Student: One tyrosine catches my eye on this target, a large aromatic ring at the edge of a groove lined mostly by small and greasy side chains. What is the protein, and what are we starting from?

Tutor: It is a DUF4148 domain-containing protein from Paraburkholderia, and the binder is a small helical minibinder. Keep in mind that the structures and the binding effects we discuss are all computed; nobody has measured any of them.

Student: Then here are the two chains, each numbered from its first residue.
Target: MQRQSIKTASLSFGVALVVATSAHAAPDYADLACQAEAHSAQAIARDRDAGVSKESELRKIMLESEQMPYETAMRARAELPAFVNGLYGKYANVPATDVYPKYLAYCRGQLAKGRGAQ
Starting binder: SLPELLKELLELAIEVDSKLTFIRVALLVADVGSAPPSMPEYYKKKIEKMIEEVKAKREAKEAAQ

Predicted structure:
Amino acid sequence: MQRQSIKTASLSFGVALVVATSAHAAPDYADLACQAEAHSAQAIARDRDAGVSKESELRKIMLESEQMPYETAMRARAELPAFVNGLYGKYANVPATDVYPKYLAYCRGQLAKGRGAQ
Amino acid sequence: SLPELLKELLELAIEVDSKLTFIRVALLVADVGSAPPSMPEYYKKKIEKMIEEVKAKREAKEAAQ
Repeated sequence: MQRQSIKTASLSFGVALVVATSAHAAPDYADLACQAEAHSAQAIARDRDAGVSKESELRKIMLESEQMPYETAMRARAELPAFVNGLYGKYANVPATDVYPKYLAYCRGQLAKGRGAQ
Repeated sequence: SLPELLKELLELAIEVDSKLTFIRVALLVADVGSAPPSMPEYYKKKIEKMIEEVKAKREAKEAAQ
């Protein structure tokens, strides 16, 4: 792991963030969405670390999405395979306990860029 | 309030620890956060419905032990 420090690189899965542009003073809705996505990525990484193959993880996602409302199933089929591909490939050496904070930091950084310079 | 209900929903989703449930939560949060302010009761009912569904998943997970 010497091409680039993993600690300086955020987890980028190439998916569009679920972002709400809101002027609310209460908890940032976009930040809550980042937290939910980070938890989803961590759940996949836990399966990987428990020995679930990439193919089995993708099959599980497809089967589980059949039980979901259409909008959820469509979004899951667009986003979760990207998480799987990254976590089983480029980020395979990132342990599950690190996936949540690293993705969350990436997602929050994208929100800050969307709001302008910080 | 809607943000407090969404936090409760996320906490329940953490207990269930299901990747699909987290996507459902993310989409609902985005939907509520982009909603016009004229329909707070509609979104409250959507959140409460999902809370009940996630509670049911939690109960099913506990029963499977």

Tutor: The ring is the target's Tyr29. In the starting model, Pro3 and Leu6 on the binder's helix 1 and Val29 and Val32 on its helix 2 rest against it. Further along, helix 2 crosses target helices that carry acids such as Asp47, Glu57 and Glu64. We call the best design so far the template, and a variant replaces it only if predicted to bind better.

Student: Start with D17Y/F22N. The binder's Asp17, in the loop, forms a salt bridge with the target's Arg46, and Phe22, on helix 2, packs on Ala36, His39 and Ser40. Is this variant expected to keep, gain or lose binding?

Tutor: Likely to lose it, by a large margin. The model gives no pose reliable enough to read new contacts from. One change removes a charge facing Arg46 and the other removes an aromatic ring, so either could be to blame.

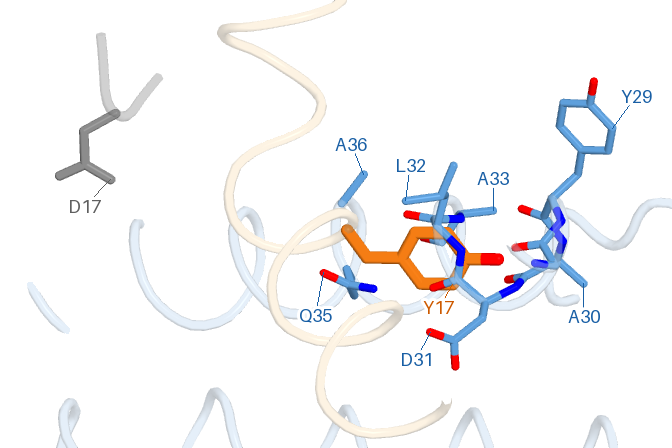
D17Y, laid onto the earlier design's pose, with the old side chain gray, the new one orange and target residues blue, including Tyr29, Leu32 and Ala36. The close-ups each come from a single predicted structure, whose polar contacts are dashed; the text follows the consensus of the predictions, so the two can differ.

Student: Next, F22V/V29A. Phe22 is as before, and Val29 packs on the target's Tyr29, Leu32 and Ala33. Is this predicted to be a stronger binder?

Tutor: No, a far weaker one in the predictions. Val22 reaches only Ala36, and Ala29 just grazes Tyr29 and Ala33. Both side chains shrink, which probably leaves less greasy contact, but the two effects can't be separated.

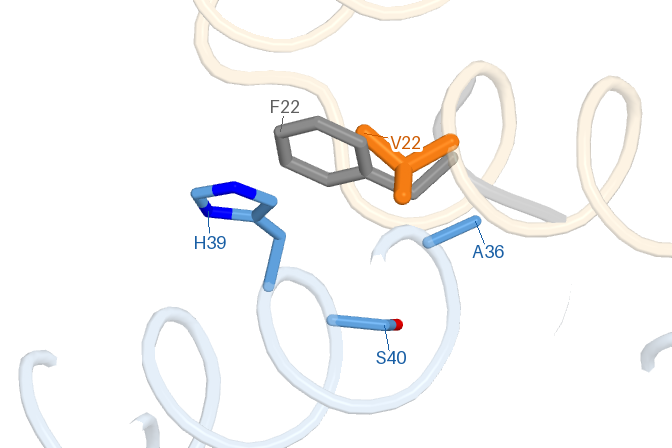
F22V beside the target's Ala36, His39 and Ser40.

Student: K7A/L27A, then. Lys7 on helix 1 lightly touches the target's Leu32, while Leu27 on helix 2 packs on Thr72 and Arg75. Will the target be bound less tightly, according to the model?

Tutor: No, about equally tightly, as predicted. Ala7 still brushes Leu32, and Ala27 has only faint contact with Thr72 and Arg75. Leu27's packing may contribute little, unless one change offsets the other. The template stays.

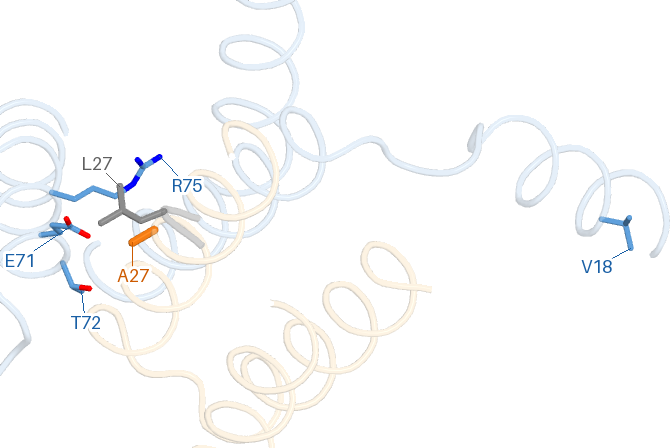
L27A near the target's Thr72 and Arg75.

Student: Now S34I. Ser34, near the end of helix 2, has no steady contact with the target. Is binding expected to be kept, gained or lost?

Tutor: Likely lost, to a plain degree. Ile34 does pack on the target's His24, so the contacts don't explain the drop. A new contact is no guarantee of a better prediction.

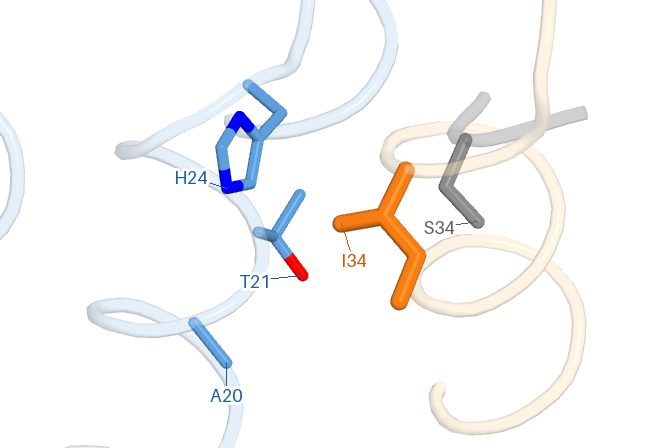
S34I near the target's Ala20, Thr21 and His24.

Student: What about D17K/L27Y/G33V/S34Y? Asp17 pairs with Arg46, Leu27 packs on Thr72 and Arg75, Gly33 lightly touches Tyr29, and Ser34 touches nothing steadily. Is it a stronger binder in the predictions?

Tutor: No, it is predicted to be far weaker. Tyr27 packs on Arg75 and hydrogen-bonds to Glu79, Val33 packs on Tyr29, and Tyr34 packs on Val19. Lys17, however, now puts a positive charge near the target's positive Arg46. That repulsion may contribute, though four changes came together.

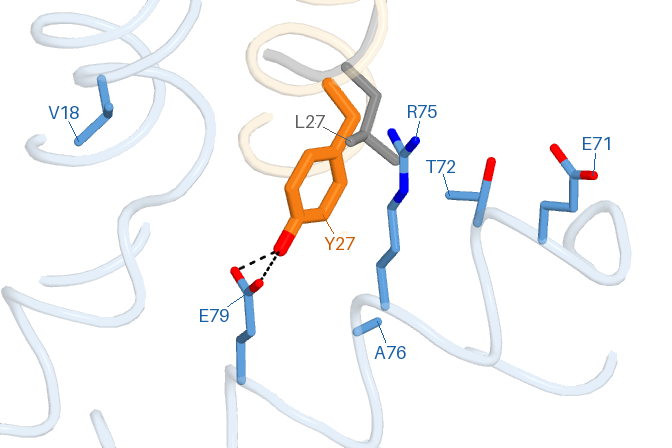
L27Y near the target's Thr72, Arg75 and Glu79.

Student: K19H next. Lys19 on helix 2 is busy: salt bridges with the target's Asp47 and Glu57, packing on Ser40, Ile44, Ile61 and Leu80, and a hydrogen bond from its backbone to Ser40. Is weaker binding predicted?

Tutor: Yes, less tight. His19 keeps the backbone hydrogen bond, packs on Ser40, Ala43 and Ile44, and hydrogen-bonds to Glu57. It loses both salt bridges and the packing on Ile61 and Leu80, which is probably the cost.

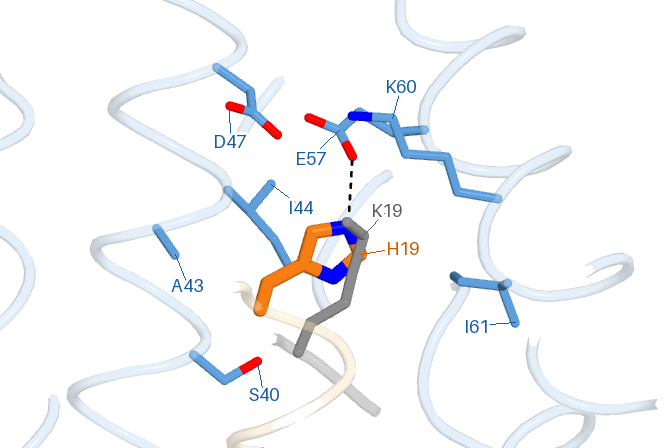
K19H among the target's Ser40, Ile44, Asp47, Glu57 and Ile61.

Student: Then L2I/L6Y/I14T/V25T. On helix 1, Leu2 lightly touches Tyr29, Leu6 packs on it, and Ile14 packs on His39; on helix 2, Val25 packs on Ala36. Does the model expect binding to be kept, gained or lost?

Tutor: Likely lost, and heavily. Ile2 packs on Tyr29, Tyr6 moves to Leu32 and hydrogen-bonds to its backbone, and Thr25 still packs on Ala36. Thr14 has no steady contact, and Pro3 and Val29 come away from Tyr29. Less greasy contact around Tyr29 and His39 is a plausible reason, but no single change can be blamed.

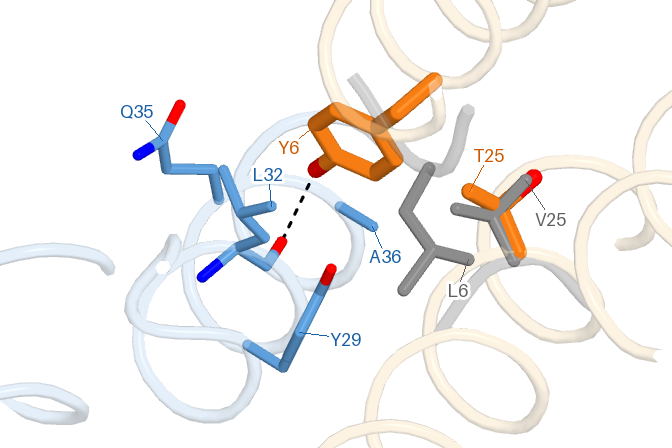
L6Y and V25T near the target's Tyr29, Leu32 and Ala36.

Student: Consider R24F alone. Arg24 on helix 2 packs on the target's Met68, Pro69 and Thr72. Is the variant a stronger binder, as modelled?

Tutor: No, a far weaker one by prediction. Phe24 packs only on Met68, and Lys19 loses its packing on Ile44. A bulky nonpolar ring seems a poor replacement for a long polar chain here.

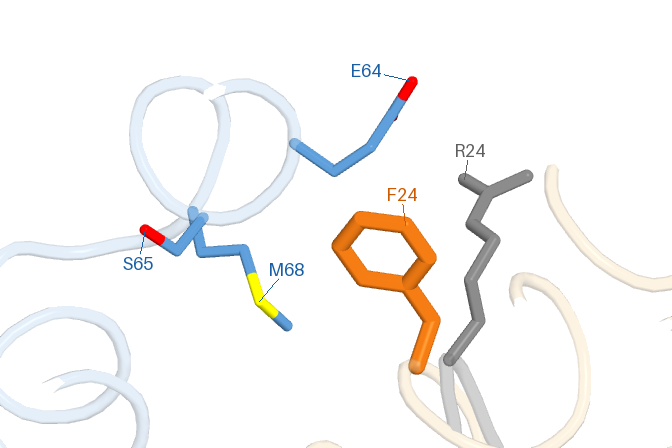
R24F near the target's Glu64, Ser65 and Met68, with the old binder laid onto the new pose.

Student: And L20I? Leu20 on helix 2 packs on the target's Glu64, Ser65, Met68 and Leu80. Is less tight binding predicted?

Tutor: No, about equally tight. Ile20 keeps everything but Leu80. The two side chains are alike in size and greasiness, which probably explains the small effect. The template is unchanged.

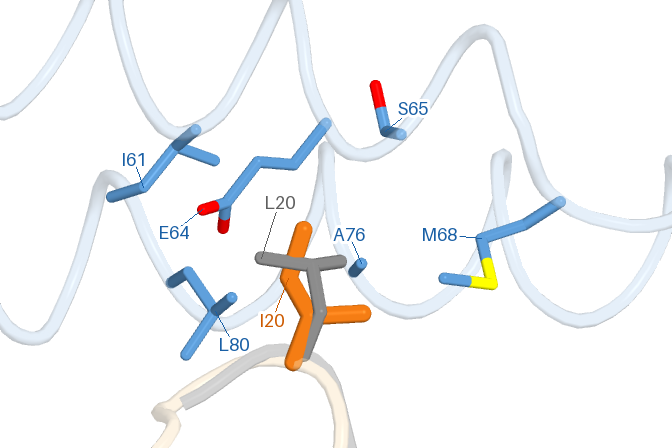
L20I near the target's Glu64, Ser65, Met68 and Leu80.

Student: F22Q changes Phe22 by itself, the ring on Ala36, His39 and Ser40. Should we expect binding to be kept, gained or lost?

Tutor: Likely lost, again by a large margin, and no trustworthy pose comes out. Here the change stands alone, so the predicted loss belongs to position 22. A polar amide probably can't replace the ring's greasy contact.

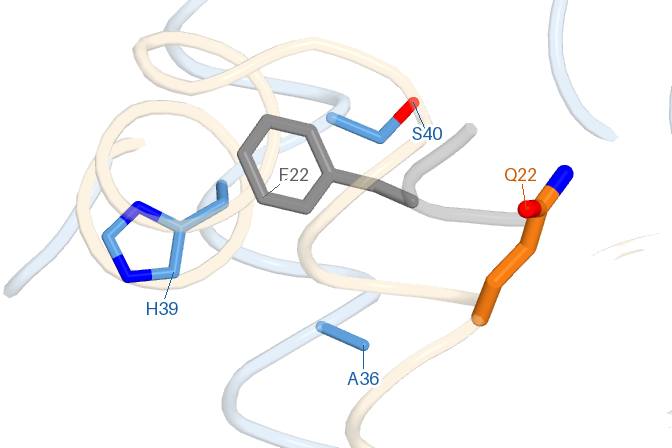
F22Q, laid onto the earlier design's pose, near the target's Ala36, His39 and Ser40.

Student: Back to Lys19, with its salt bridges to Asp47 and Glu57, but now K19L. Is it predicted to be stronger?

Tutor: No, a weaker binder in the model. Leu19 packs on Ser40, Ala43, Ile44 and Ile61, but the salt bridges and the backbone hydrogen bond are gone. In this template, the extra greasiness apparently doesn't repay those losses.

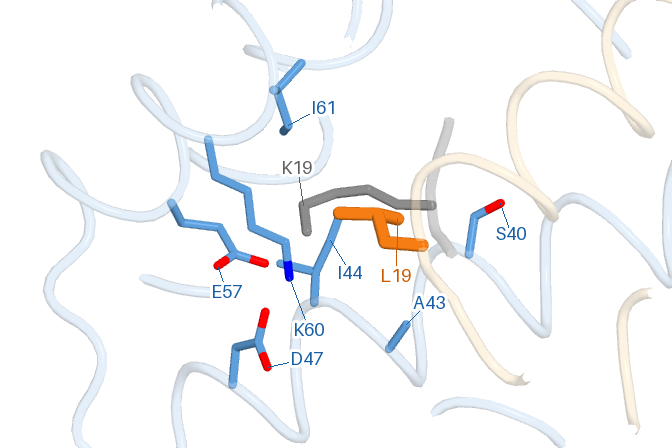
K19L among the target's Ser40, Ile44, Asp47, Glu57 and Ile61.

Student: F22H/S34A pairs the ring on Ala36, His39 and Ser40 with Ser34, which has no steady contact. Will binding be less tight, going by the predictions?

Tutor: Yes, far less tight. His22 packs on His39 and Ser40 but drops Ala36, and Ala34 touches nothing steadily. Suspicion falls on the smaller, more polar ring at 22, though the pair doesn't prove it.

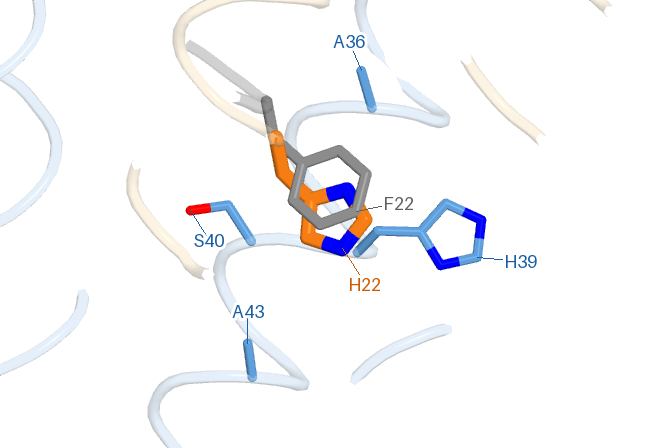
F22H near the target's Ala36, His39, Ser40 and Ala43.

Student: Now four on helix 2: L20K/R24F/V25F/L27F. Leu20 packs around Glu64 and Met68, Arg24 on Met68, Pro69 and Thr72, Val25 on Ala36, and Leu27 on Thr72 and Arg75. Is binding expected to be kept, gained or lost?

Tutor: Likely lost, by a wide margin. The pose shifts. Lys20 packs on Glu64 and hydrogen-bonds to Gln67, Phe24 packs on Glu64, Gln67 and Met68, Phe25 adds Leu32, and Phe27 spreads from Thr72 to Leu80. So there is plenty of contact and still a poor prediction. R24F was harmful alone, but the other shares are unknown.

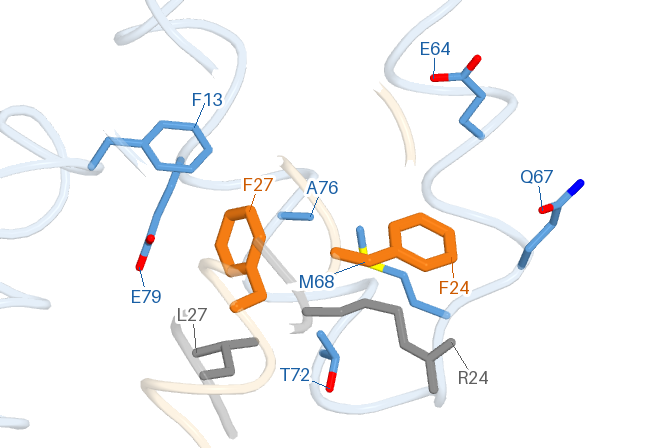
R24F and L27F near the target's Glu64, Met68, Thr72 and Glu79.

Student: L20I/V25A combines Leu20, on Glu64, Ser65, Met68 and Leu80, with Val25, on Ala36. Is it a stronger binder in the predictions?

Tutor: No, it is predicted to be far weaker. Ile20 holds Glu64 and Met68, while Ala25 scarcely meets Ala36. Since L20I alone made little difference, the loss points to V25A, at least in this pairing. Valine probably fills space that alanine leaves open.

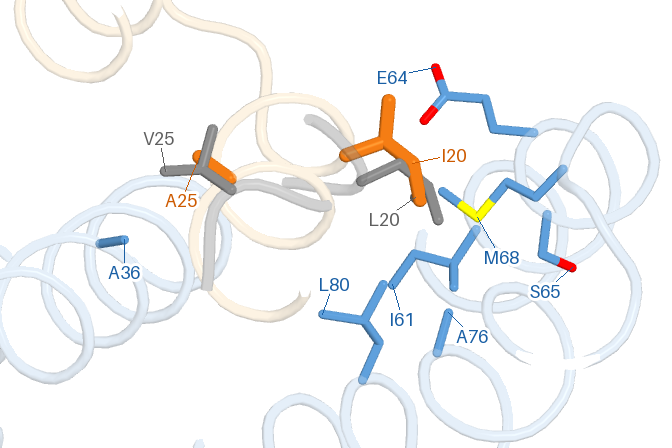
L20I and V25A near the target's Ala36, Glu64, Met68 and Leu80.

Student: K19L/K57M, then: Lys19 with its two salt bridges, and Lys57 on helix 3, which lightly touches Met68. Less tight, by prediction?

Tutor: Yes, less tight. Leu19 packs on Ser40, Ala43 and Ile44, and Met57 has no steady contact. K19L alone also looked worse, so K57M at least brings no visible rescue.

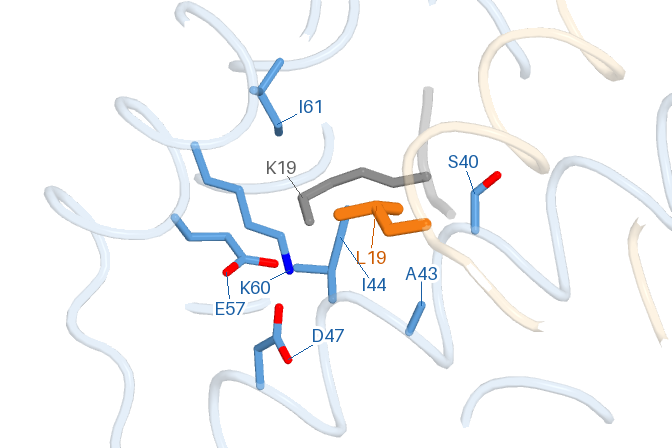
K19L, from the pair with K57M, near the target's Ser40, Ile44, Asp47 and Glu57.

Student: L20Q swaps Leu20, on Glu64, Ser65, Met68 and Leu80, for a polar chain. Is binding expected to be kept, gained or lost?

Tutor: Likely gained, so Gln20 enters the template. Gln20 itself packs only on Glu64. The pose shifts, though: Leu2 packs on Tyr29, Pro3 on Asp28, and Phe22's backbone hydrogen-bonds to Ser40, while Lys19's backbone gives up that bond. The gain may come from this resettling, but the contacts don't settle it.

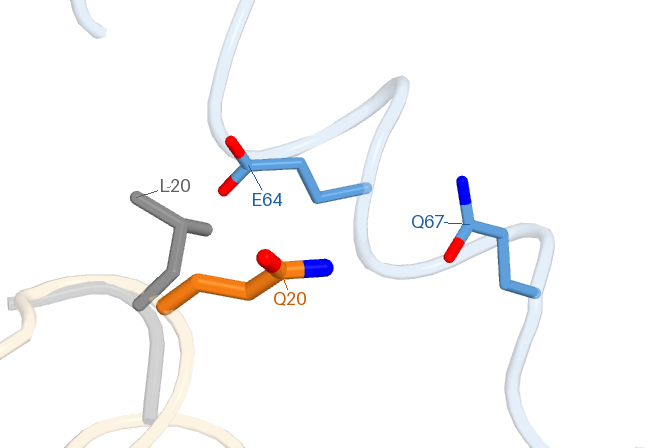
L20Q near the target's Glu64 and Gln67, with the old binder laid onto the new pose.

Student: From that template, P3F/K19L/Q20L/I23Y. Pro3 packs on Asp28 and Tyr29; Lys19 pairs with Asp47 and Glu57; Gln20 packs on Glu64; Ile23 packs on Ile61 and Leu80, with a backbone hydrogen bond to Ser40. Is it predicted to be stronger?

Tutor: Yes, stronger by prediction, and all four changes are carried forward, with leucine back at 20. Phe3 packs on Pro27, Asp28, Tyr29 and Leu32. Leu19 packs on Ser40, Ile44 and Ile61, and Leu20 on Glu64 and Met68. Tyr23 packs on Arg75, Ala76, Glu79 and Leu80, and its side chain hydrogen-bonds to Glu79 and to Arg75's backbone. The pose shifts again. Added aromatic contact may help, but no one change earns the credit.

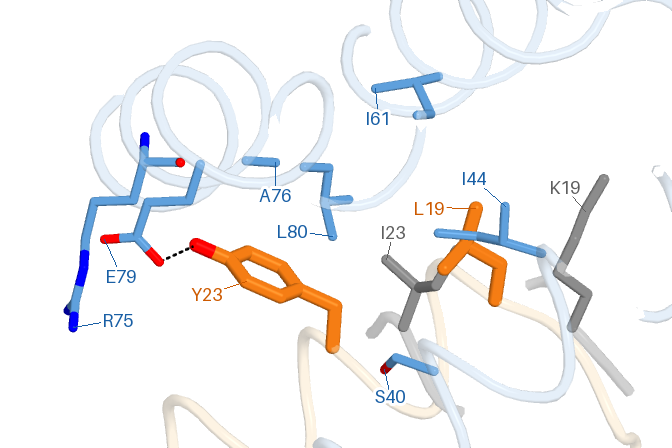
K19L and I23Y among the target's Ser40, Ile61, Arg75, Glu79 and Leu80.

Student: And on this newer template, L19F/R24Q? Leu19 packs on Ser40, Ile44 and Ile61, and Arg24 on Met68. Does the model expect the target to be bound less tightly?

Tutor: No, more tightly, so both changes are kept. Phe19 packs on Ser40, Ala43, Ile44, Glu57, Lys60, Ile61 and Leu80, and its backbone hydrogen-bonds to Ser40. Gln24 still packs on Met68. The larger ring's wider contact is a likely reason, though R24Q came with it.

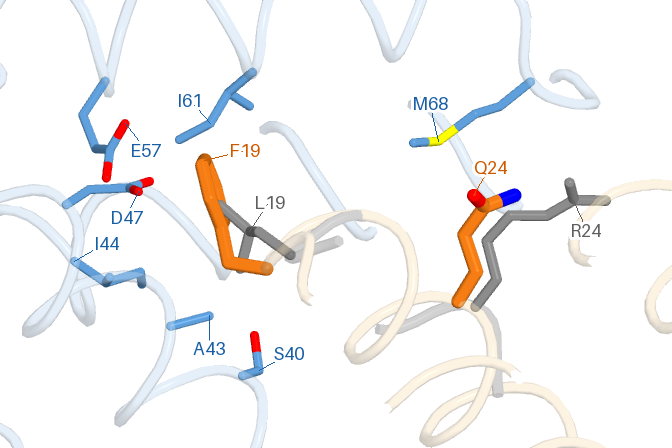
L19F and R24Q near the target's Ser40, Ile44, Glu57, Ile61 and Met68.

Student: So which design finishes best?

Tutor: This last one, predicted to bind far better than the start.
Final binder: SLFELLKELLELAIEVDSFLTFYQVALLVADVGSAPPSMPEYYKKKIEKMIEEVKAKREAKEAAQ

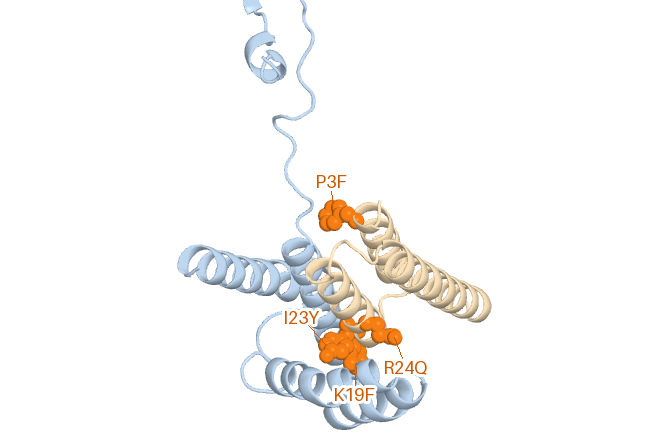
The whole final complex, with the target pale blue, the binder pale orange, and the side chains that differ from the start as orange spheres.

Student: What does this target want from a binder, then?

Tutor: The predictions favor a greasy, partly aromatic face on helix 2. Keep phenylalanine at 22, against His39 and Ser40: glutamine alone was predicted to be far worse, and asparagine, valine and histidine all appeared in far weaker variants. Position 19 sits between greasy Ile44 and Ile61 and the acids Asp47 and Glu57. Lysine beat histidine and leucine there in the starting template, while phenylalanine belongs to the best design.

Student: And the neighbours?

Tutor: Keep valine at 25, since alanine looks too small and threonine and phenylalanine came only in failing groups. Tyrosine at 23, by Arg75 and Glu79, and phenylalanine at 3, by Tyr29, are promising but came in together. Position 20 is unsettled: isoleucine matched leucine, glutamine improved on it, and then leucine returned in a better group. At 24, avoid phenylalanine; glutamine is compatible with the best design.

Student: Anything else to avoid?

Tutor: Keep the acid at 17 facing Arg46, since both replacements sat in far weaker groups, though neither was tested alone. Leave 34 small, because isoleucine there was predicted to hurt. And don't simply count contacts: several variants gained some and still looked worse.